# A minibinder for the CRISPR-associated endoribonuclease Cas2

Target, Cas2 from Actinomycetota: MSLDDVRRYLIAYDVSDDVRRTRVAKKLESYGDRVQYSVFVVDARPAKILRLRAELTDMINQGTDSILFCDLGTLRERASRSLDVIGQGRPITGHGPAIL

Starting binder, 93 residues: SYIENEVKMLKKKIRELIKEATKEAKKVKKKKSKEFLKKIKIQEKNFKEVLKIELNEETLEKAYYKAFDVKEELSDILFEVKEQKAAEAAANN

The two are predicted to dock like this:
Amino acid sequence: MSLDDVRRYLIAYDVSDDVRRTRVAKKLESYGDRVQYSVFVVDARPAKILRLRAELTDMINQGTDSILFCDLGTLRERASRSLDVIGQGRPITGHGPAIL
Amino acid sequence: SYIENEVKMLKKKIRELIKEATKEAKKVKKKKSKEFLKKIKIQEKNFKEVLKIELNEETLEKAYYKAFDVKEELSDILFEVKEQKAAEAAANN
């Protein structure tokens, strides 16, 4: 993976404790943007996402909490996905300010 | 295009970060404030260079990554300013 490649991550968390949940949310706000109550989008190079993973791991209870990381790809991969749909004659997904 | 919209959103975020970081930098002690404002001014210059890039298929990706780096530097500066502000508040108590 290239150090110059910025990737988009969809990050969702399930943290029941109010204090830990607030800390997780504040950390994610410093990295990216909230798109749902417990879902954020973070654009980051690999080293920064590894740091985020480590920080979040230190904040949660491994026995009760969970955090989902979904790699949505690079700028080019996301843009290319739209073009493929057009070339196949199928409806285009991600209209307007869609994050994906 | 998709990439054009991403560049537009980055430019918007950069403008917001400059405003917020400048506001917060003015709230810390004079010596540190001057240091932060100097760092912000460097990123304002870098942002102006991004704004000069004529956007076409050959330049869009370059503009994106240059804007992304400016946004990242400003985010780091804002984090440091907020840490400094908190440290100064703790020292006053």

The site combines hydrophobic target residues V6, L75 and A79 with basic R8, R45, K48, R76 and R78, and acidic D43. The binder meets it with helices 1 and 3. All structures and binding effects described here are computed, not measured.

Each round is compared with the reference, the best design so far. Changes carry forward only where stated.

## 1. E6Y

Binder E6, in helix 1, forms salt bridges with target R8 and R78, touches L75 and lies near the like-charged D43. With tyrosine here, the design scores far below the reference. Y6 hydrogen-bonds to target R8 and contacts L75 and I99, which apparently cannot make up for the lost charge pairing.

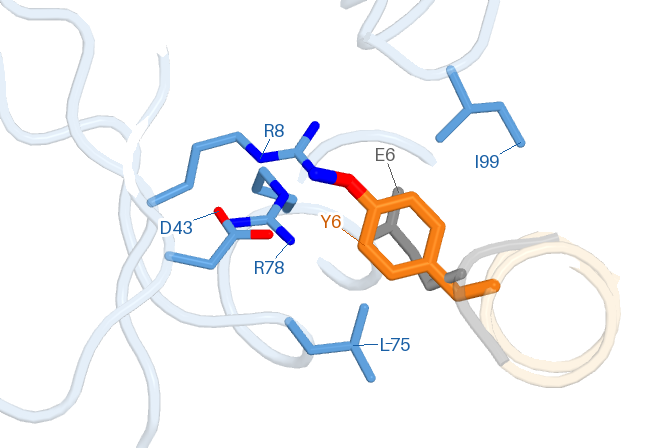
E6Y with target R8, D43, L75, R78 and I99; the old side chain is gray, the new one orange and the target residues blue. Throughout, dashed lines are the polar contacts of just the one model drawn; the description keeps to bonds found in a majority of the models.

## 2. F79N

Binder F79, in helix 3, has no stable target contact. The predicted effect is positive, and F79N joins the reference. N79 rests against target S30 and hydrogen-bonds to its backbone, while binder K13 gains a salt bridge with target D33. These gains seem to outweigh a lost hydrogen bond from binder Y2 to target R8.

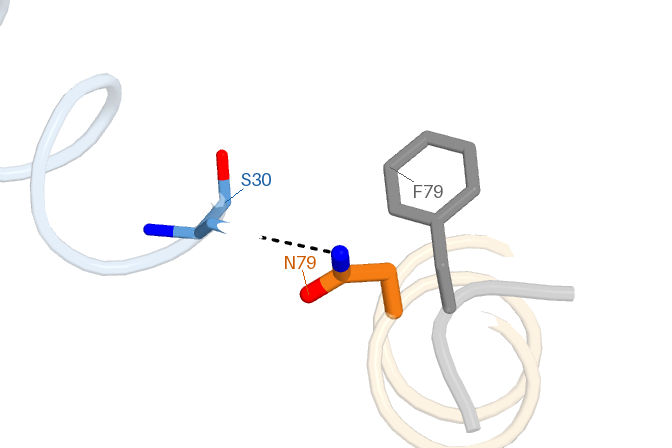
F79N with target S30.

## 3. F68I

In helix 3, binder F68 lies against target V6, D43 and R45. The variant ranks lower. I68 no longer reaches R45, the binder shifts, and its salt bridges to target D33 and K48 disappear. The broad ring probably seats the helix better than a smaller, branched side chain.

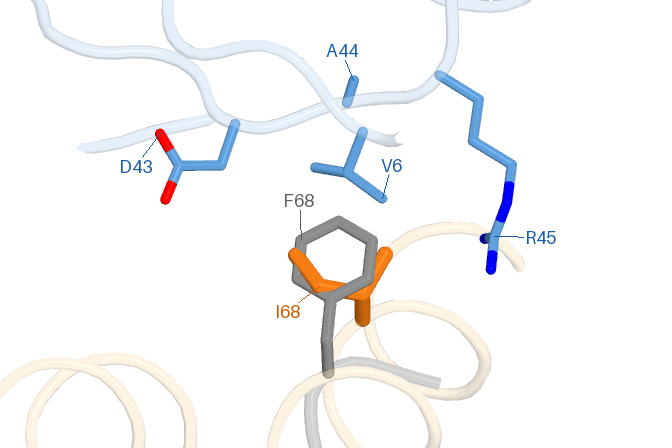
F68I with target V6, D43, A44 and R45.

## 4. E35K

Binder E35 sits in helix 2, with no regular partner on the target. The modelled interface improves, so E35K is kept. K35 also stays off the target, but binder Y65 gains a hydrogen bond and packing with target D5, and binder E61 settles against target R76. Any effect appears indirect.

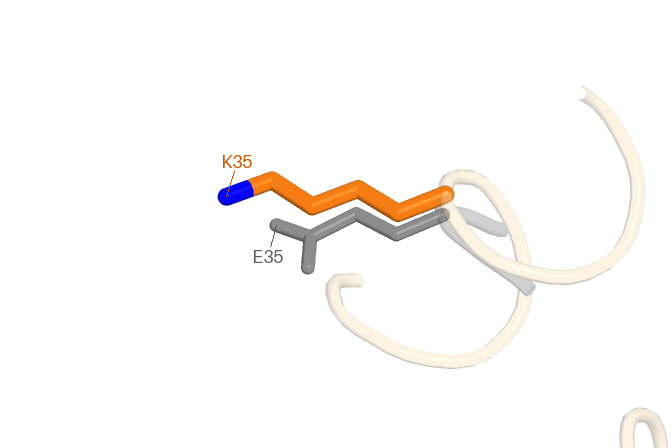
E35K, with no target residue near enough to draw.

## 5. Y2A+Y64M+Y65V+S75V

Binder Y2, in helix 1, touches target L75 and A79 and hydrogen-bonds to R78. In helix 3, Y64 meets target L75, Y65 meets D5 and V6, and S75 grazes S30. Predicted affinity is much lower.

The binder shifts: A2 loses contact, M64 and V65 move to the target's N-terminal residues, and V75 meets target Y31. Removing so much aromatic surface is a plausible cause, though no single change can be blamed.

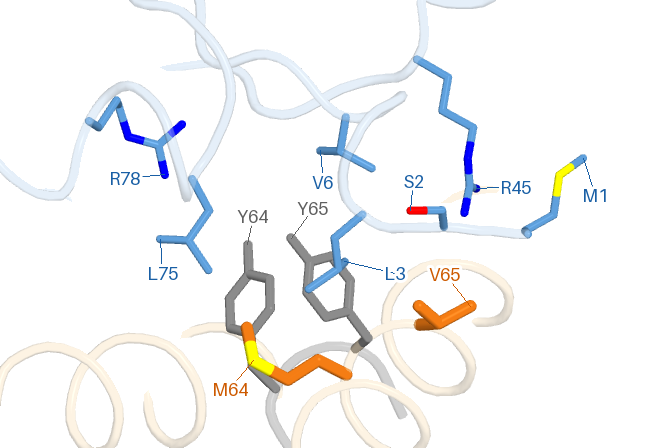
Y64M+Y65V with target M1, S2, L3, V6, R45, L75 and R78.

## 6. K39Q

Binder K39, in helix 2, makes no lasting target contact. The variant scores below the reference. Q39 makes none either, yet binder Y65 loses its hold on target D5. The contacts do not show how the two are linked.

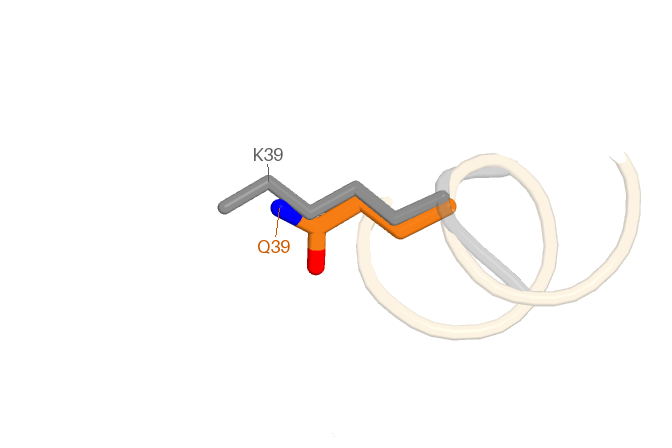
K39Q, with no target residue within drawing range.

## 7. Y2W+E6R+K71I+E72K

Binder Y2 lies against target L75, R78 and A79, and E6 pairs with R8 and R78. In helix 3, E72 pairs with target K48, while K71 has no partner. The predicted effect is strongly negative, and the binder cannot be placed reliably. Positive charges facing basic target residues probably cause repulsion, but the changes are not tested separately.

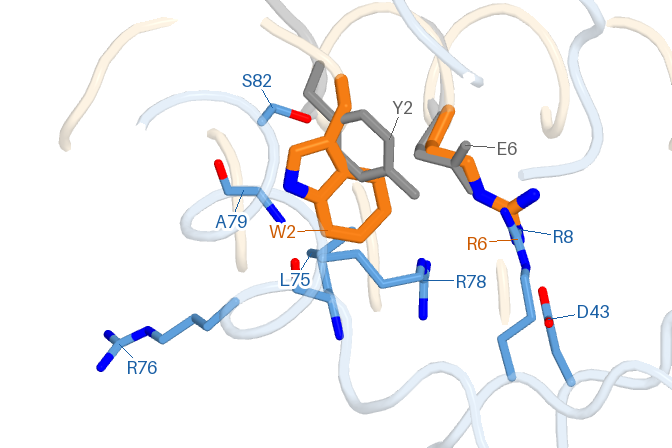
Y2W+E6R, overlaid on the earlier pose, with target R8, D43, L75, R76, R78, A79 and S82.

## 8. K66A

Binder K66, in helix 3, does not engage the target. The alanine variant ranks lower. A66 adds no contact, and neighbouring Y65 parts from target D5, which may account for the drop.

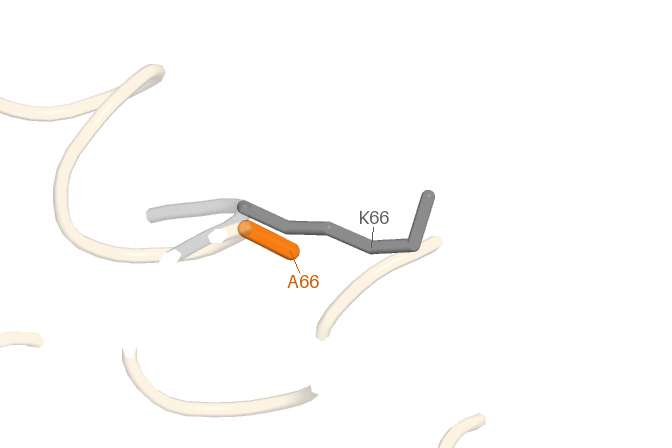
K66A, with no target residue close enough to show.

## 9. E73A

Binder E73 is another helix 3 residue without a persistent target contact. The modelled interface deteriorates. A73 stays clear of the target, and binder Y65 again lets go of target D5, for no evident reason.

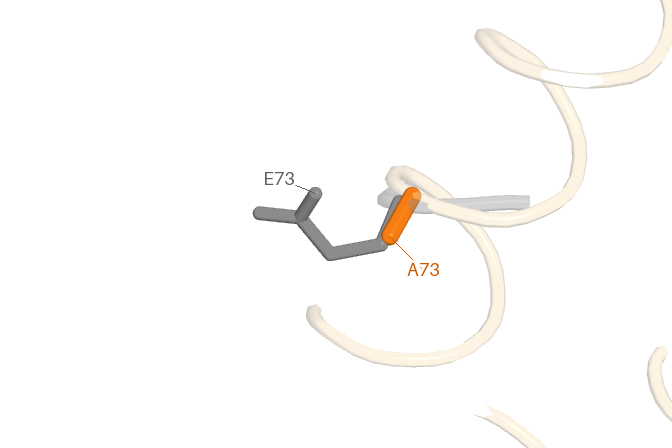
E73A, with no target residue near enough to draw.

## 10. E61W

Binder E61, in helix 3, lies against target R76 and forms a salt bridge with it. Predicted affinity is far lower with tryptophan. W61 touches target L75 and R76, but binder E6 loses its bridge to target R78, I3 leaves A79, and Y65 leaves V6. The bulky ring may disturb the surrounding fit.

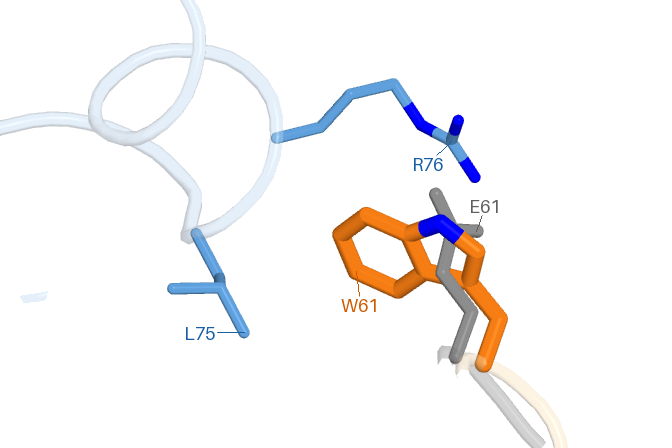
E61W with target L75 and R76.

## 11. E16K+E72D+I77T+V81A

Binder E72 pairs with target K48, whereas E16 in helix 1 and I77 and V81 in helix 3 have no stable partners. The combination scores above the reference, and all four changes carry forward.

D72 keeps the salt bridge to target K48, and binder D76 now joins it. The shorter aspartate might let the acids share the lysine, although its contribution is not isolated.

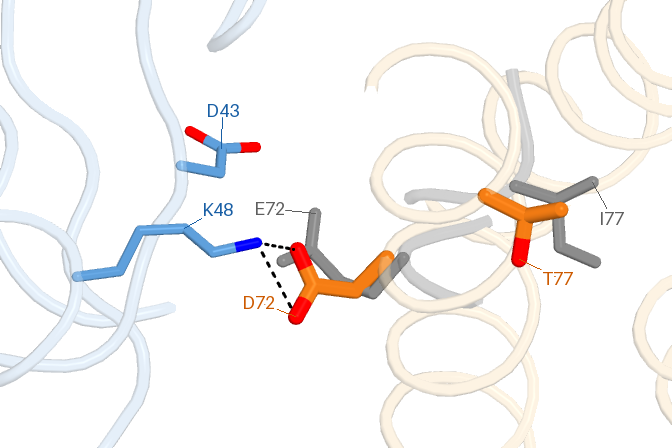
E72D+I77T with target D43 and K48.

## 12. E61D

Binder E61 still offers target R76 both packing and a salt bridge. Aspartate ranks about level with the reference. D61 retains only the bridge, while binder I3 picks up contact with R76, perhaps compensating for the shorter side chain.

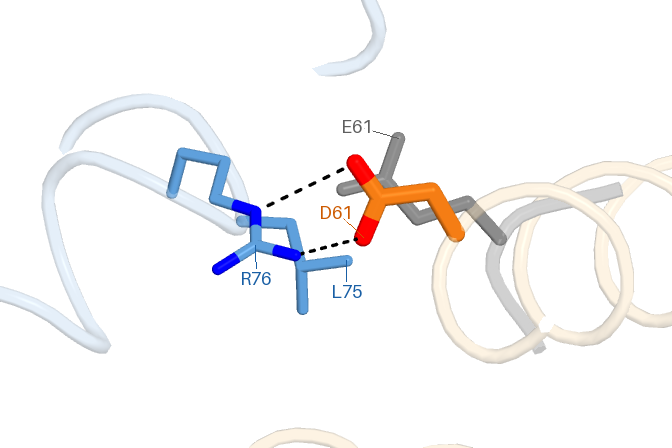
E61D with target L75 and R76.

## 13. E61Y

Tyrosine replaces binder E61, the partner of target R76. Predicted affinity is essentially unchanged. Y61 lies against target L75 and R76 with no losses elsewhere, suggesting that packing can replace this salt bridge. Tryptophan's cost may therefore reflect size or shape more than lost charge, though it is judged against an earlier reference.

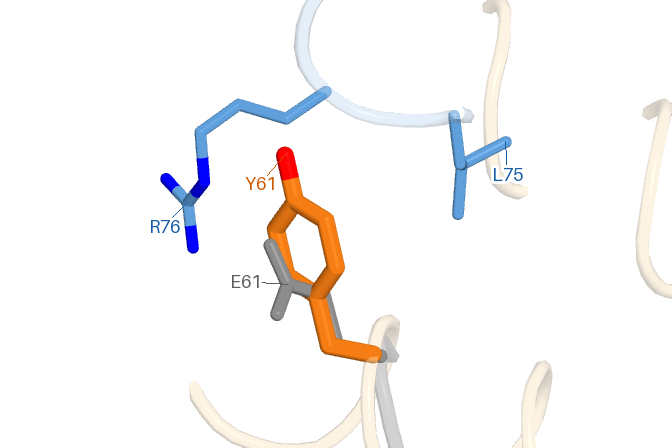
E61Y with target L75 and R76.

## 14. I3L+Y64N+D72E+N79Y

Binder I3, in helix 1, touches target L75 and A79; Y64 touches L75, D72 pairs with K48, and N79 bonds to the S30 backbone. The variant ranks far lower, with no dependable binding arrangement. Earlier references accommodate E72, so suspicion falls more on the other changes, without singling one out.

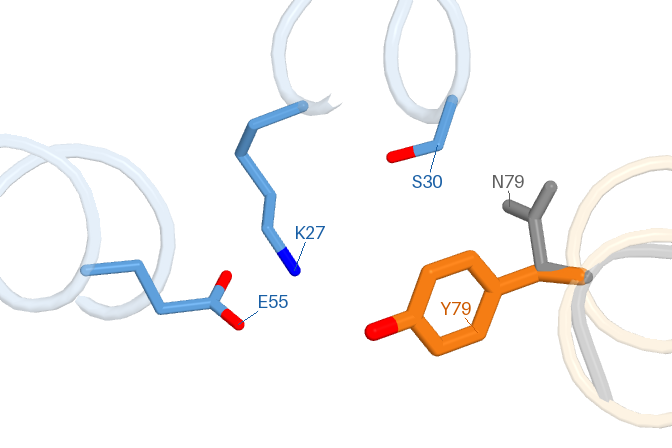
N79Y, overlaid on the earlier pose, with target K27, S30 and E55.

## 15. D69T

Binder D69, in helix 3, forms a salt bridge with target R45. The modelled interface deteriorates sharply. T69 only brushes target L3 and R45, and binder Y65 separates from target D5. A negative charge facing this arginine appears important.

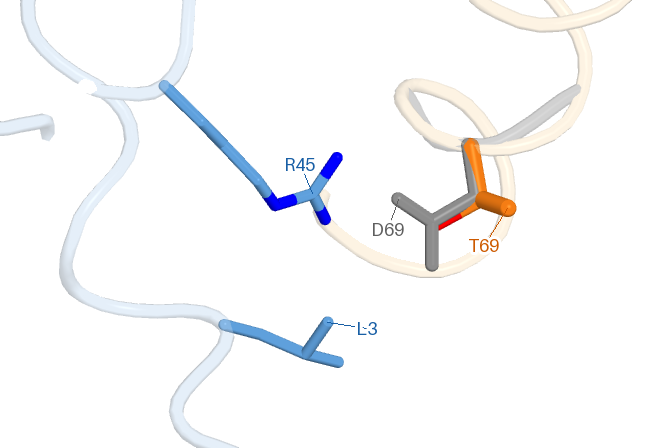
D69T, with the old binder overlaid on the new pose, beside target L3 and R45.

## 16. Y65N

Binder Y65 hydrogen-bonds to target D5 and rests on D5 and V6. The predicted effect is negative. N65 merely skims target R45, while binder E61 loses packing with target R76 and sits near the like-charged D5. Asparagine is probably too short to stand in for tyrosine.

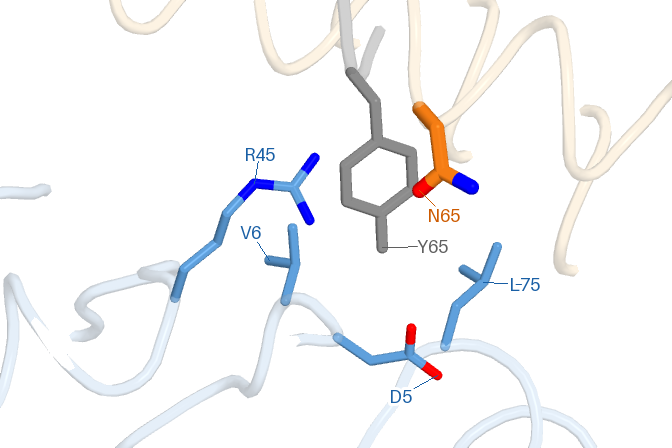
Y65N with target D5, V6, R45 and L75.

## 17. K66A

Binder K66, still without a target partner, becomes alanine in the current reference. The two designs score about the same. A66 makes no contact, and this time binder Y65 keeps target D5, so the cost in round 8 may depend on the surrounding sequence.

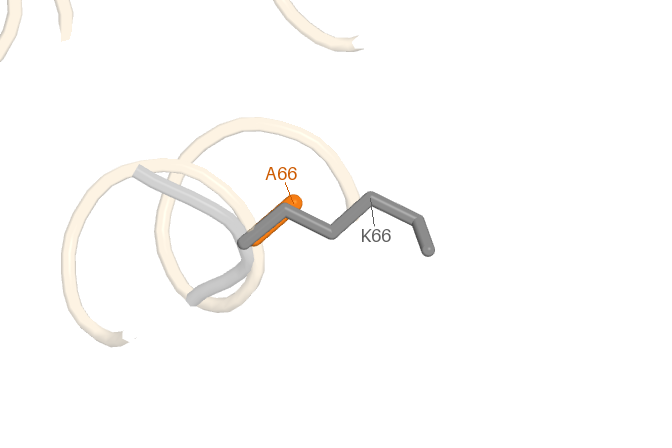
K66A, with no target residue within drawing range.

## 18. Y64W

Binder Y64 leans on target L75. The predicted effect is neutral. W64 keeps that contact and adds target V6, while binder E61 loses packing with target R76. The larger ring seems to fit, with gain and loss roughly cancelling.

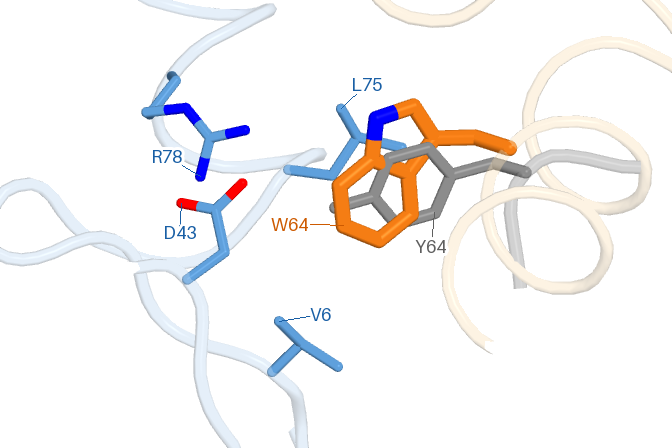
Y64W with target V6, D43, L75 and R78.

## 19. F68G

Binder F68 covers target V6, D43 and R45. Glycine scores far below the reference. G68 has no lasting target contact, and binder Y65 loses target D5. As with isoleucine, lost packing is the likely cause, and glycine may also loosen the helix.

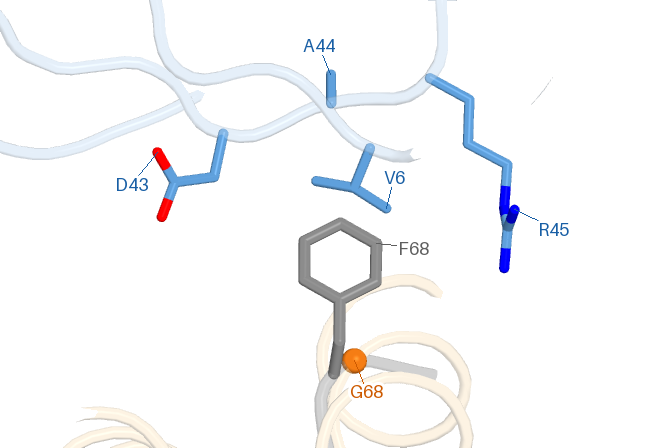
F68G with target V6, D43, A44 and R45.

## The final design and what the target wants

The best design comes from round 11. It carries E16K+E35K+E72D+I77T+F79N+V81A, ranks far higher than the start and has a confidently predicted interface.

Final binder: SYIENEVKMLKKKIRKLIKEATKEAKKVKKKKSKKFLKKIKIQEKNFKEVLKIELNEETLEKAYYKAFDVKDELSDTLNEAKEQKAAEAAANN

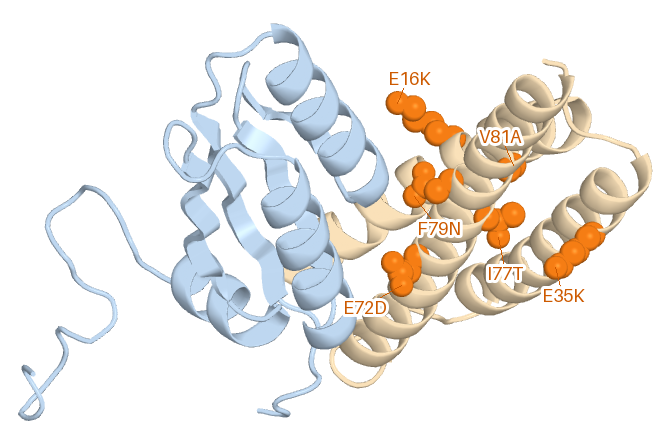
The final complex, with the target pale blue, the binder pale orange and side chains that differ from the start as orange spheres.

The predictions favor acidic side chains facing the target's basic ones: binder E6 against R8 and R78, D69 against R45, and D72 and D76 against K48. Single changes support E6 and D69 most directly. Binder position 61 is more permissive, accepting glutamate, aspartate or tyrosine.

They also favor aromatic rings along binder helix 3: F68 over target V6, D43 and R45, Y65 on D5 and V6, and tyrosine or tryptophan at 64 against L75. Binder Y2 and I3 cover the patch around target A79, though neither is tested alone. At binder position 79, asparagine bonded to the target S30 backbone is preferred to phenylalanine, and comes with a salt bridge from binder K13 to target D33.

The predictions argue against removing the charge at binder 6 or 69, shrinking 65 or 68, and placing tryptophan at 61. Changes outside the interface also deserve checking, since their predicted effects often track whether binder Y65 holds on to target D5.